Substitutions in an antibody Fv against an anti-sigma-factor antagonist

Our target was an anti-sigma-factor antagonist from Gammaproteobacteria.

The target sequence: MANIFYISLPERFDFYHHKKFTNDYQKAFLEEDIKHLVLDFSRVLYIDSSALGMMVLLHRKALERQISTAIRGLHGQAEEIINIANMGRLYLVERDV

The starting Fv, numbered sequentially along each chain: VH: QVQLQESGPGLVKPSETLSLTCTVSGFTDDFYPWHWVRQAPGKGLEWLGVIIFEELTVYNTPFTSRLTISVDTSKNQFSLKLSSVTAADTAVYYCARTGDGGLEHWGQGTLVTVSS VL: EIVLTQSPDFQSVTPKEKVTITCRASQSVSSALHWYQQKPDQSPKLLIKHASTLESGIPSRFSGSGSGTDFTLTINSLEAEDAATYYCQQNLLLKSTFGQGTKLEIK

Co-folded model of the target and the binder:
Amino acid sequence: MANIFYISLPERFDFYHHKKFTNDYQKAFLEEDIKHLVLDFSRVLYIDSSALGMMVLLHRKALERQISTAIRGLHGQAEEIINIANMGRLYLVERDV
Amino acid sequence: QVQLQESGPGLVKPSETLSLTCTVSGFTDDFYPWHWVRQAPGKGLEWLGVIIFEELTVYNTPFTSRLTISVDTSKNQFSLKLSSVTAADTAVYYCARTGDGGLEHWGQGTLVTVSS
Amino acid sequence: EIVLTQSPDFQSVTPKEKVTITCRASQSVSSALHWYQQKPDQSPKLLIKHASTLESGIPSRFSGSGSGTDFTLTINSLEAEDAATYYCQQNLLLKSTFGQGTKLEIK
């Protein structure tokens, strides 16, 4: 019944997190019948351009597998960066609550 | 292991378009940000912009109307075009890559002179 | 636009001295501040990332400190090879800026 996979992101989401981020979404792709992948930004205070690149790559891989991508818990400076980069074209930005 | 090499004409006439290519070797991931930075003779570093994949570009504000950064992933190259150049655009142009925070890899730089 | 102002613009220094260079941001950049060394006719070289993290291969006499708006690059025992121009850079909100540079010369 649960077709959603959640990935929790760290306070500082940058290239240092690359290995763990890749490992987490590769686990999501092993789930049979996954339809939705949600990045949890609730702890994220900082994101850089390398992390945006990792998110674009994840979206492309998810799209190939017919998996939708979304963001929840977006706030602060990370929200400003997500808006500047117009990541809403690729990730559905979920409302809190 | 990542190596960057700028190439393009060293002389460009005023009002024309400056066009440069950065060739990347040792690169296997498309998500790394690629930057252009320039330095006028005797002056400091000036950031021009960044591209993350073909879709996502961010330019330094003074250049938004004149600058285009693009990537050709089939050739491991990314490019800069700066239109309507003047003598003020004479500079050494660097391509660079973000690592885990800063610009960790730089090309050797190429001097472009804008002159009649 | 976030403006970075370095101090001093120029300093003539003696080997073995401790050298301090400052970078002040016009608004908080948190820890998204990086330091570069550029020798004449060479590309810039990353020294310090995230305000205080030493880049691999950089001598331990270099250190960085600060957060928010006030940052310091320190060279604890200057060597002759450290004669160069030093730049700070911020990249907090994708648009990056550099400080104007600090030139160190050997006396």

All the structures and binding outcomes here were predicted by computation, and none was measured.

We began with light-chain L92Y, in CDR-L3, which made for a better predicted binder. The leucine had rested against the target's Y46 and Q77. Tyrosine kept both partners and added a hydrogen bond from its backbone to Q77. Elsewhere, light-chain H50 gained a hydrogen bond to target D14, while heavy-chain D100 lost touch with target F15. An aromatic ring plausibly suited the flat face of Y46 better than a branched side chain did. The substitution was carried forward.

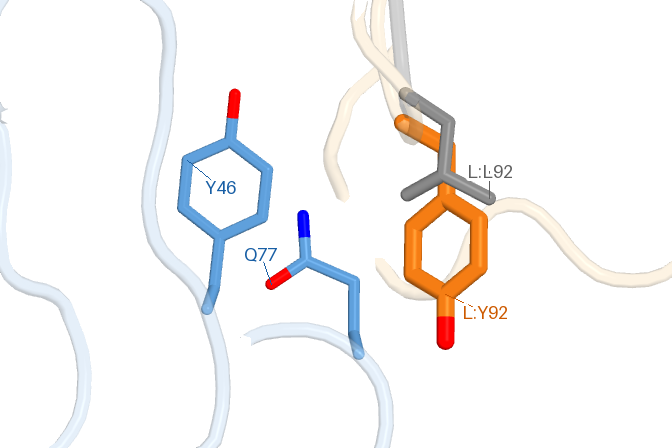
Light-chain L92Y beside target Y46 and Q77, with the old side chain in gray, the new one in orange and the target's residues in blue. Each close-up shows one of several predicted models, with close polar atoms joined by dashes; the text counts only contacts that most of the models share.

Next came heavy-chain Y32F, in CDR-H1, which roughly tied with the best design so far on predicted affinity. Either ring lay against target F15, although neighboring heavy-chain F31 lost its own contact with that residue. The hydroxyl seemed to contribute little, and the tyrosine stayed.

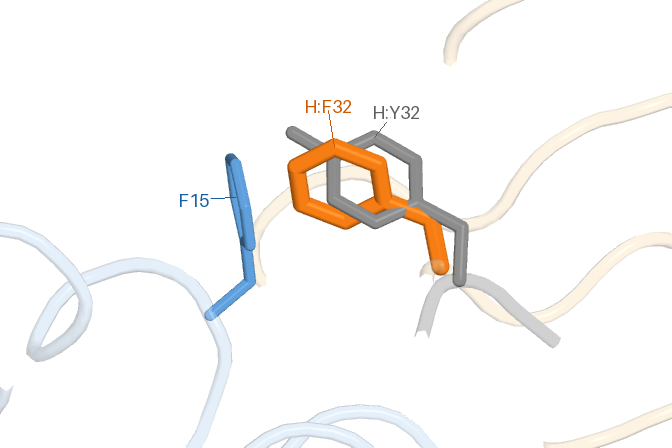
Heavy-chain Y32F beside target F15.

With heavy-chain E54G, in CDR-H2, there was reason to expect stronger binding. The glutamate had only grazed target R60, and glycine made no lasting contact. Around it, however, heavy-chain L56 reached target V56, and both heavy-chain V58 and light-chain L94 reached target I84. Light-chain H50 let go of target R12 and D14, and light-chain N91 lost a hydrogen bond to target Y46. Perhaps a more flexible loop let the Fv settle toward the hydrophobic surface. Glycine was kept.

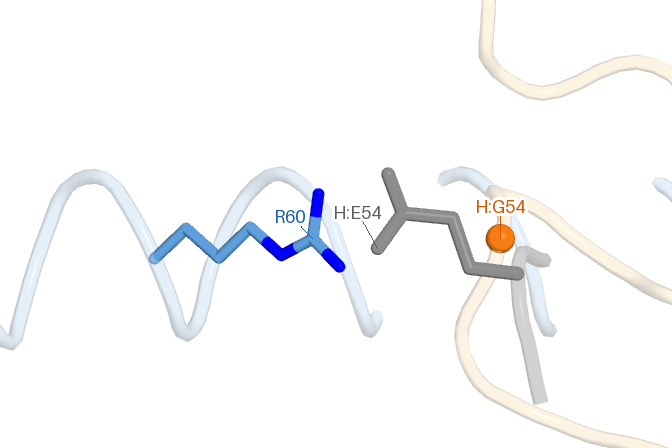
Heavy-chain E54G near target R60.

In the same loop, heavy-chain L56G made for a far worse binder in the prediction. Leucine had covered a hydrophobic patch formed by the target's L52, V56 and M87, and glycine had no side chain to put there. Heavy-chain I52 also came away from target S49, and light-chain L94 from target I84. Leaving that patch uncovered was the likely cost, and leucine remained.

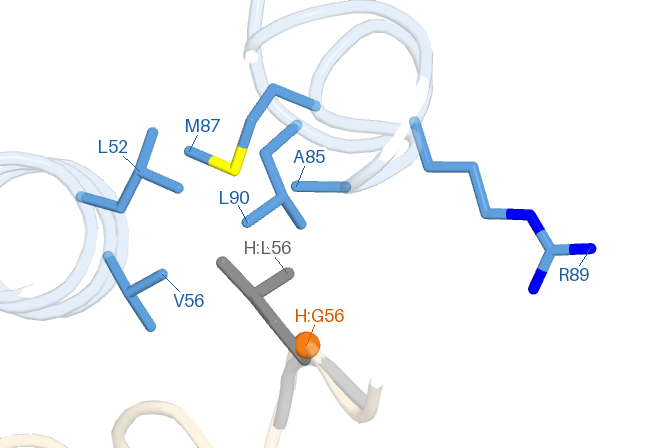
Heavy-chain L56G among target residues including L52, V56 and M87.

Against the best design so far, light-chain K95T, in CDR-L3, lost on computed affinity. Neither lysine nor threonine engaged the target consistently. The adjacent light-chain L94 slipped off target I84, which suggested an indirect effect on the loop, but the contacts offered no firm explanation. Lysine was retained.

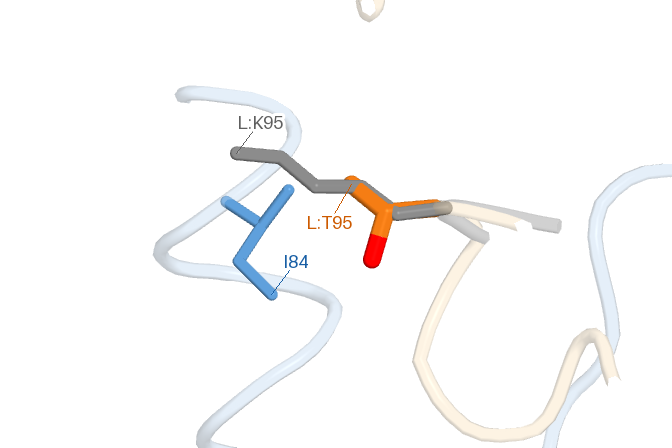
Light-chain K95T, shown with target I84.

One position earlier, light-chain L94F was expected to make binding much weaker. Leucine had fitted among the target's S49, L52, I81 and I84. Phenylalanine still met S49, L52 and I81, but it exchanged I84 for the acidic D48. Both side chains are hydrophobic, so the trouble probably lay in shape, with a broad, rigid ring fitting poorly into this space. Leucine stayed.

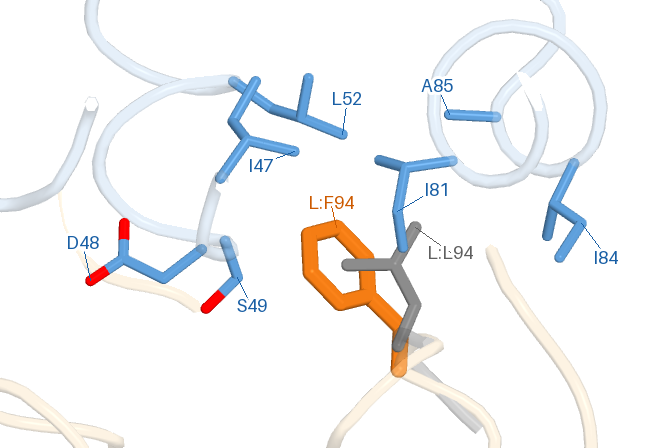
Light-chain L94F among target residues including D48, S49, L52, I81 and I84.

The next step, light-chain Y92L, restored the starting residue and made for a worse modelled binder. Where tyrosine had touched target Y46 and Q77, leucine now reached only Q77, and the backbone hydrogen bond to it disappeared. This agreed with the earlier comparison and supported the idea that the ring helped seat this part of CDR-L3. We continued with tyrosine.

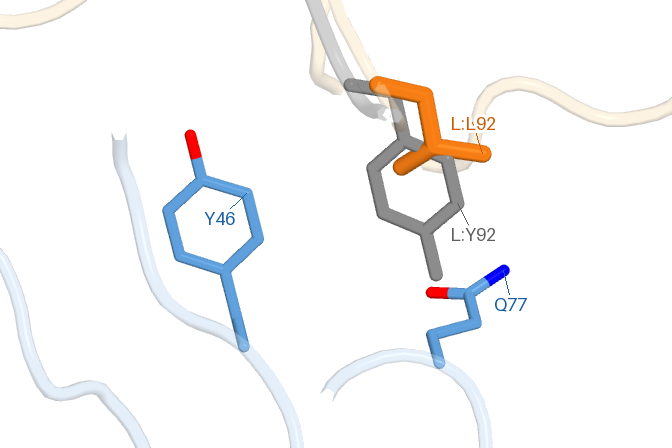
Light-chain Y92L beside target Y46 and Q77.

Back in CDR-H2, heavy-chain F53E lost to the best design so far on predicted affinity. Phenylalanine had lain across the target's V56, L57 and R60. Glutamate touched target G53 and V56, and formed both a salt bridge and a backbone hydrogen bond with R60. It gave up L57, though, and light-chain L94 lost target I84. The new polar bonds apparently did not repay the cost of placing a charge against a largely nonpolar stretch of helix. The substitution was dropped.

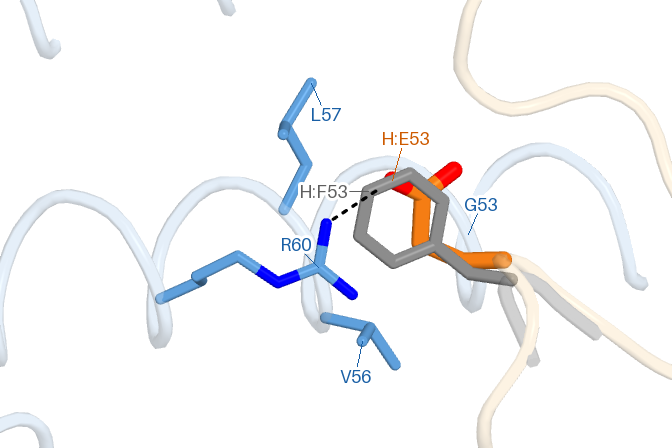
Heavy-chain F53E with target G53, V56, L57 and R60.

At the same position, heavy-chain F53I gave reason to expect weaker binding. Isoleucine kept the target's V56 and L57 and added its G53, but no longer reached R60. Heavy-chain E55 and V58 lost their respective contacts with target V56 and I84, while light-chain H50 regained target R12. Hydrophobicity alone was evidently not enough, and branching close to the backbone may have constrained the loop. This variant was set aside too.

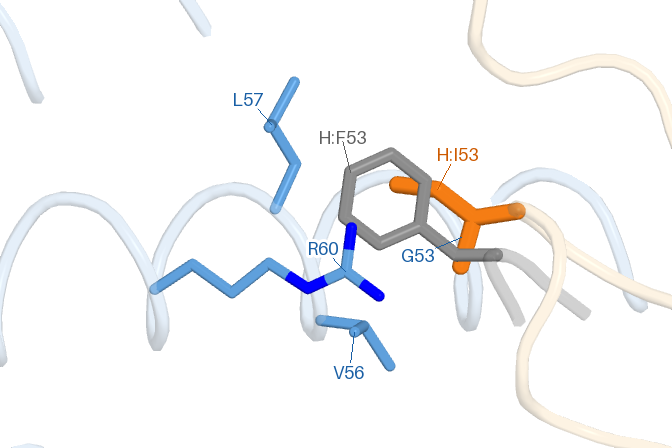
Heavy-chain F53I with target G53, V56, L57 and R60.

Then came heavy-chain F53G, which made for a better predicted binder. The ring's contacts with target V56, L57 and R60 gave way to a hydrogen bond from the glycine backbone to R60. Heavy-chain E55 gained target L90, while heavy-chain L56 lost target L52. Remember that glutamate had made a backbone bond to R60 as well, so that bond alone could not explain the result. Possibly glycine let the loop approach the helix with no side chain to accommodate. It joined the best design so far.

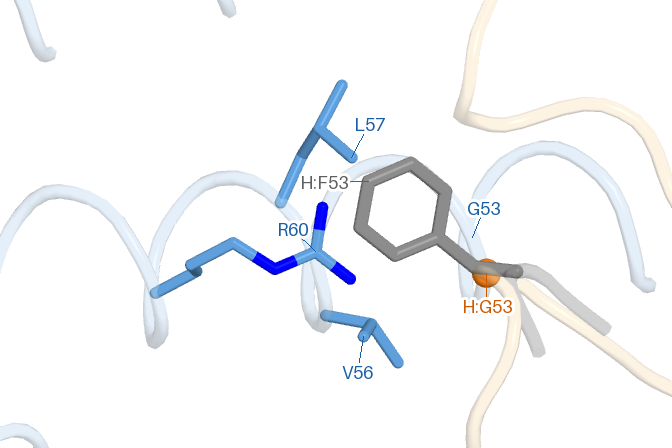
Heavy-chain F53G with target G53, V56, L57 and R60.

Against that design, heavy-chain E55D, also in CDR-H2, came out about level on computed affinity. Both acids formed a salt bridge with target R89. The shorter aspartate lost contact with target L90, while heavy-chain D30 gained a salt bridge with target R60. Those changes may have offset each other, or the charge may simply have mattered more than the length. Glutamate remained.

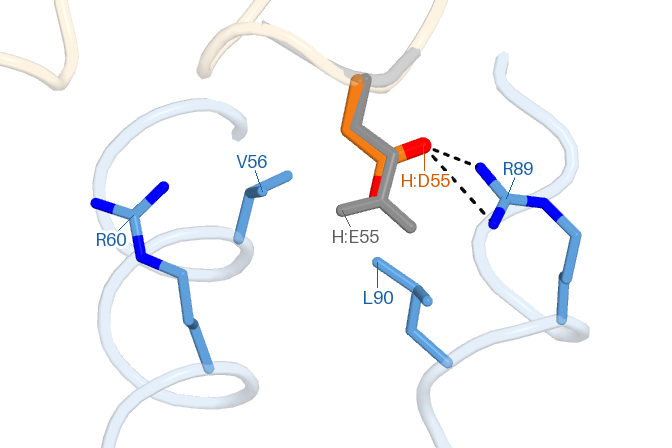
Heavy-chain E55D with target V56, R60, R89 and L90.

For heavy-chain I52S, in the same loop, the expectation was far weaker binding. Isoleucine had pressed against the target's S49 and L52, whereas serine offered a hydrogen bond to the backbone of S49. Heavy-chain L56 picked up target L52 and A85, but heavy-chain E55 lost target L90, and both heavy-chain V58 and light-chain L94 lost target I84. A small polar group seemingly could not replace nonpolar bulk here, and isoleucine was kept.

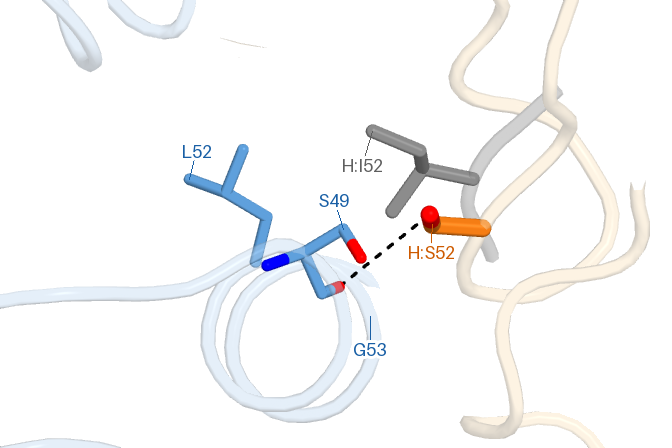
Heavy-chain I52S beside target S49, L52 and G53.

In CDR-L3, light-chain L94I made for an essentially unchanged binder in the model. Isoleucine held on to the target's S49, L52 and I81, though it missed I84 and A85, which leucine had reached. Since I84 could be lost at little cost, phenylalanine's earlier penalty more likely came from its bulk or shape. Leucine stayed in place.

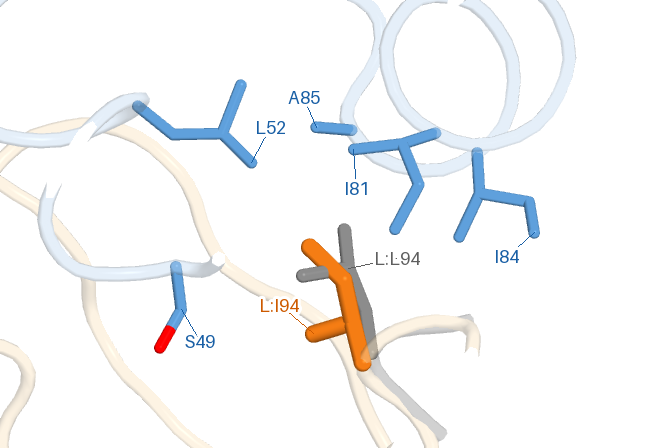
Light-chain L94I among target S49, L52, I81, I84 and A85.

Heavy-chain D100G, in CDR-H3, about matched the best design so far on predicted affinity. Aspartate had leaned on target F15 and Y16 and hydrogen-bonded to Y16. Glycine lost the packing but bonded to Y16 through its own backbone, and light-chain L94 drew away from target A85. Preserving a polar link to Y16 may have been sufficient. Aspartate was retained.

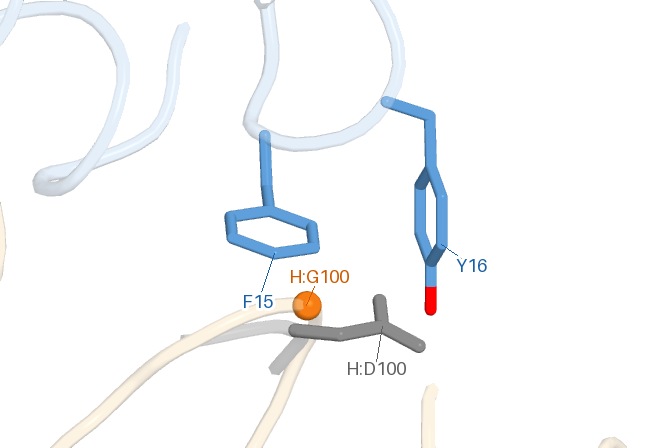
Heavy-chain D100G beside target F15 and Y16.

Heavy-chain D29K, in CDR-H1, was expected to make binding neither stronger nor weaker. Aspartate had merely brushed the target's H18 and L57, and lysine brushed only H18. The position was probably too peripheral for even a charge reversal to matter, and the substitution was not carried forward.

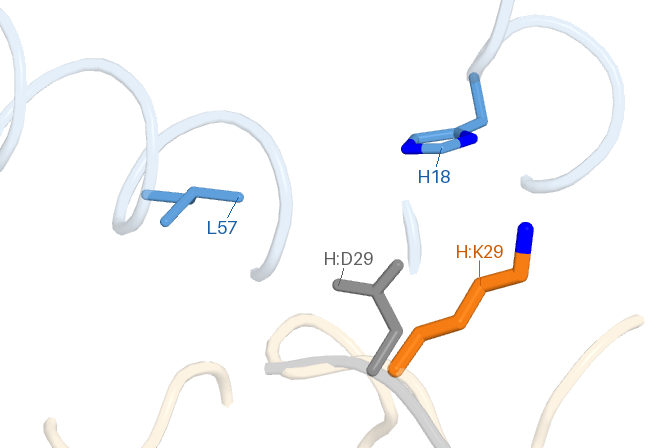
Heavy-chain D29K near target H18 and L57.

The best design overall therefore combined light-chain L92Y with heavy-chain E54G and F53G. It was predicted to bind far better than the starting Fv, and its interface was modelled with confidence.

Its sequence: VH: QVQLQESGPGLVKPSETLSLTCTVSGFTDDFYPWHWVRQAPGKGLEWLGVIIGGELTVYNTPFTSRLTISVDTSKNQFSLKLSSVTAADTAVYYCARTGDGGLEHWGQGTLVTVSS VL: EIVLTQSPDFQSVTPKEKVTITCRASQSVSSALHWYQQKPDQSPKLLIKHASTLESGIPSRFSGSGSGTDFTLTINSLEAEDAATYYCQQNYLLKSTFGQGTKLEIK

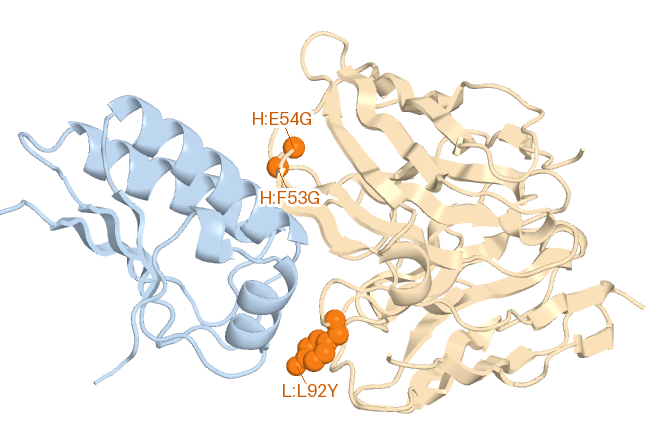
The whole final complex, with the target in pale blue, the binder in pale orange and the side chains that differ from the start as orange spheres.

So what did this target want from a binder? The predictions favored medium-sized aliphatic side chains against its helices: heavy-chain I52 on target S49 and L52, heavy-chain L56 on target V56 and M87, and leucine or isoleucine at light-chain 94 on target S49, L52 and I81. Around that core, they favored tyrosine at light-chain 92, facing target Y46 and Q77, and glycine at heavy-chain 53 and 54, near target R60. Either acid at heavy-chain 55 paired with target R89. Heavy-chain F31 also made broad contact around target F15 and M54, though it was never varied, while heavy-chain 29, 32 and 100 tolerated the substitutions tried.

The predictions argued most strongly against shrinking heavy-chain 52 to serine or 56 to glycine, and against putting phenylalanine at light-chain 94. They also disfavored glutamate or isoleucine at heavy-chain 53, leucine at light-chain 92 and threonine at light-chain 95. Within CDR-H2, they rewarded removing the side chains beside target R60 and keeping those that covered the hydrophobic patch.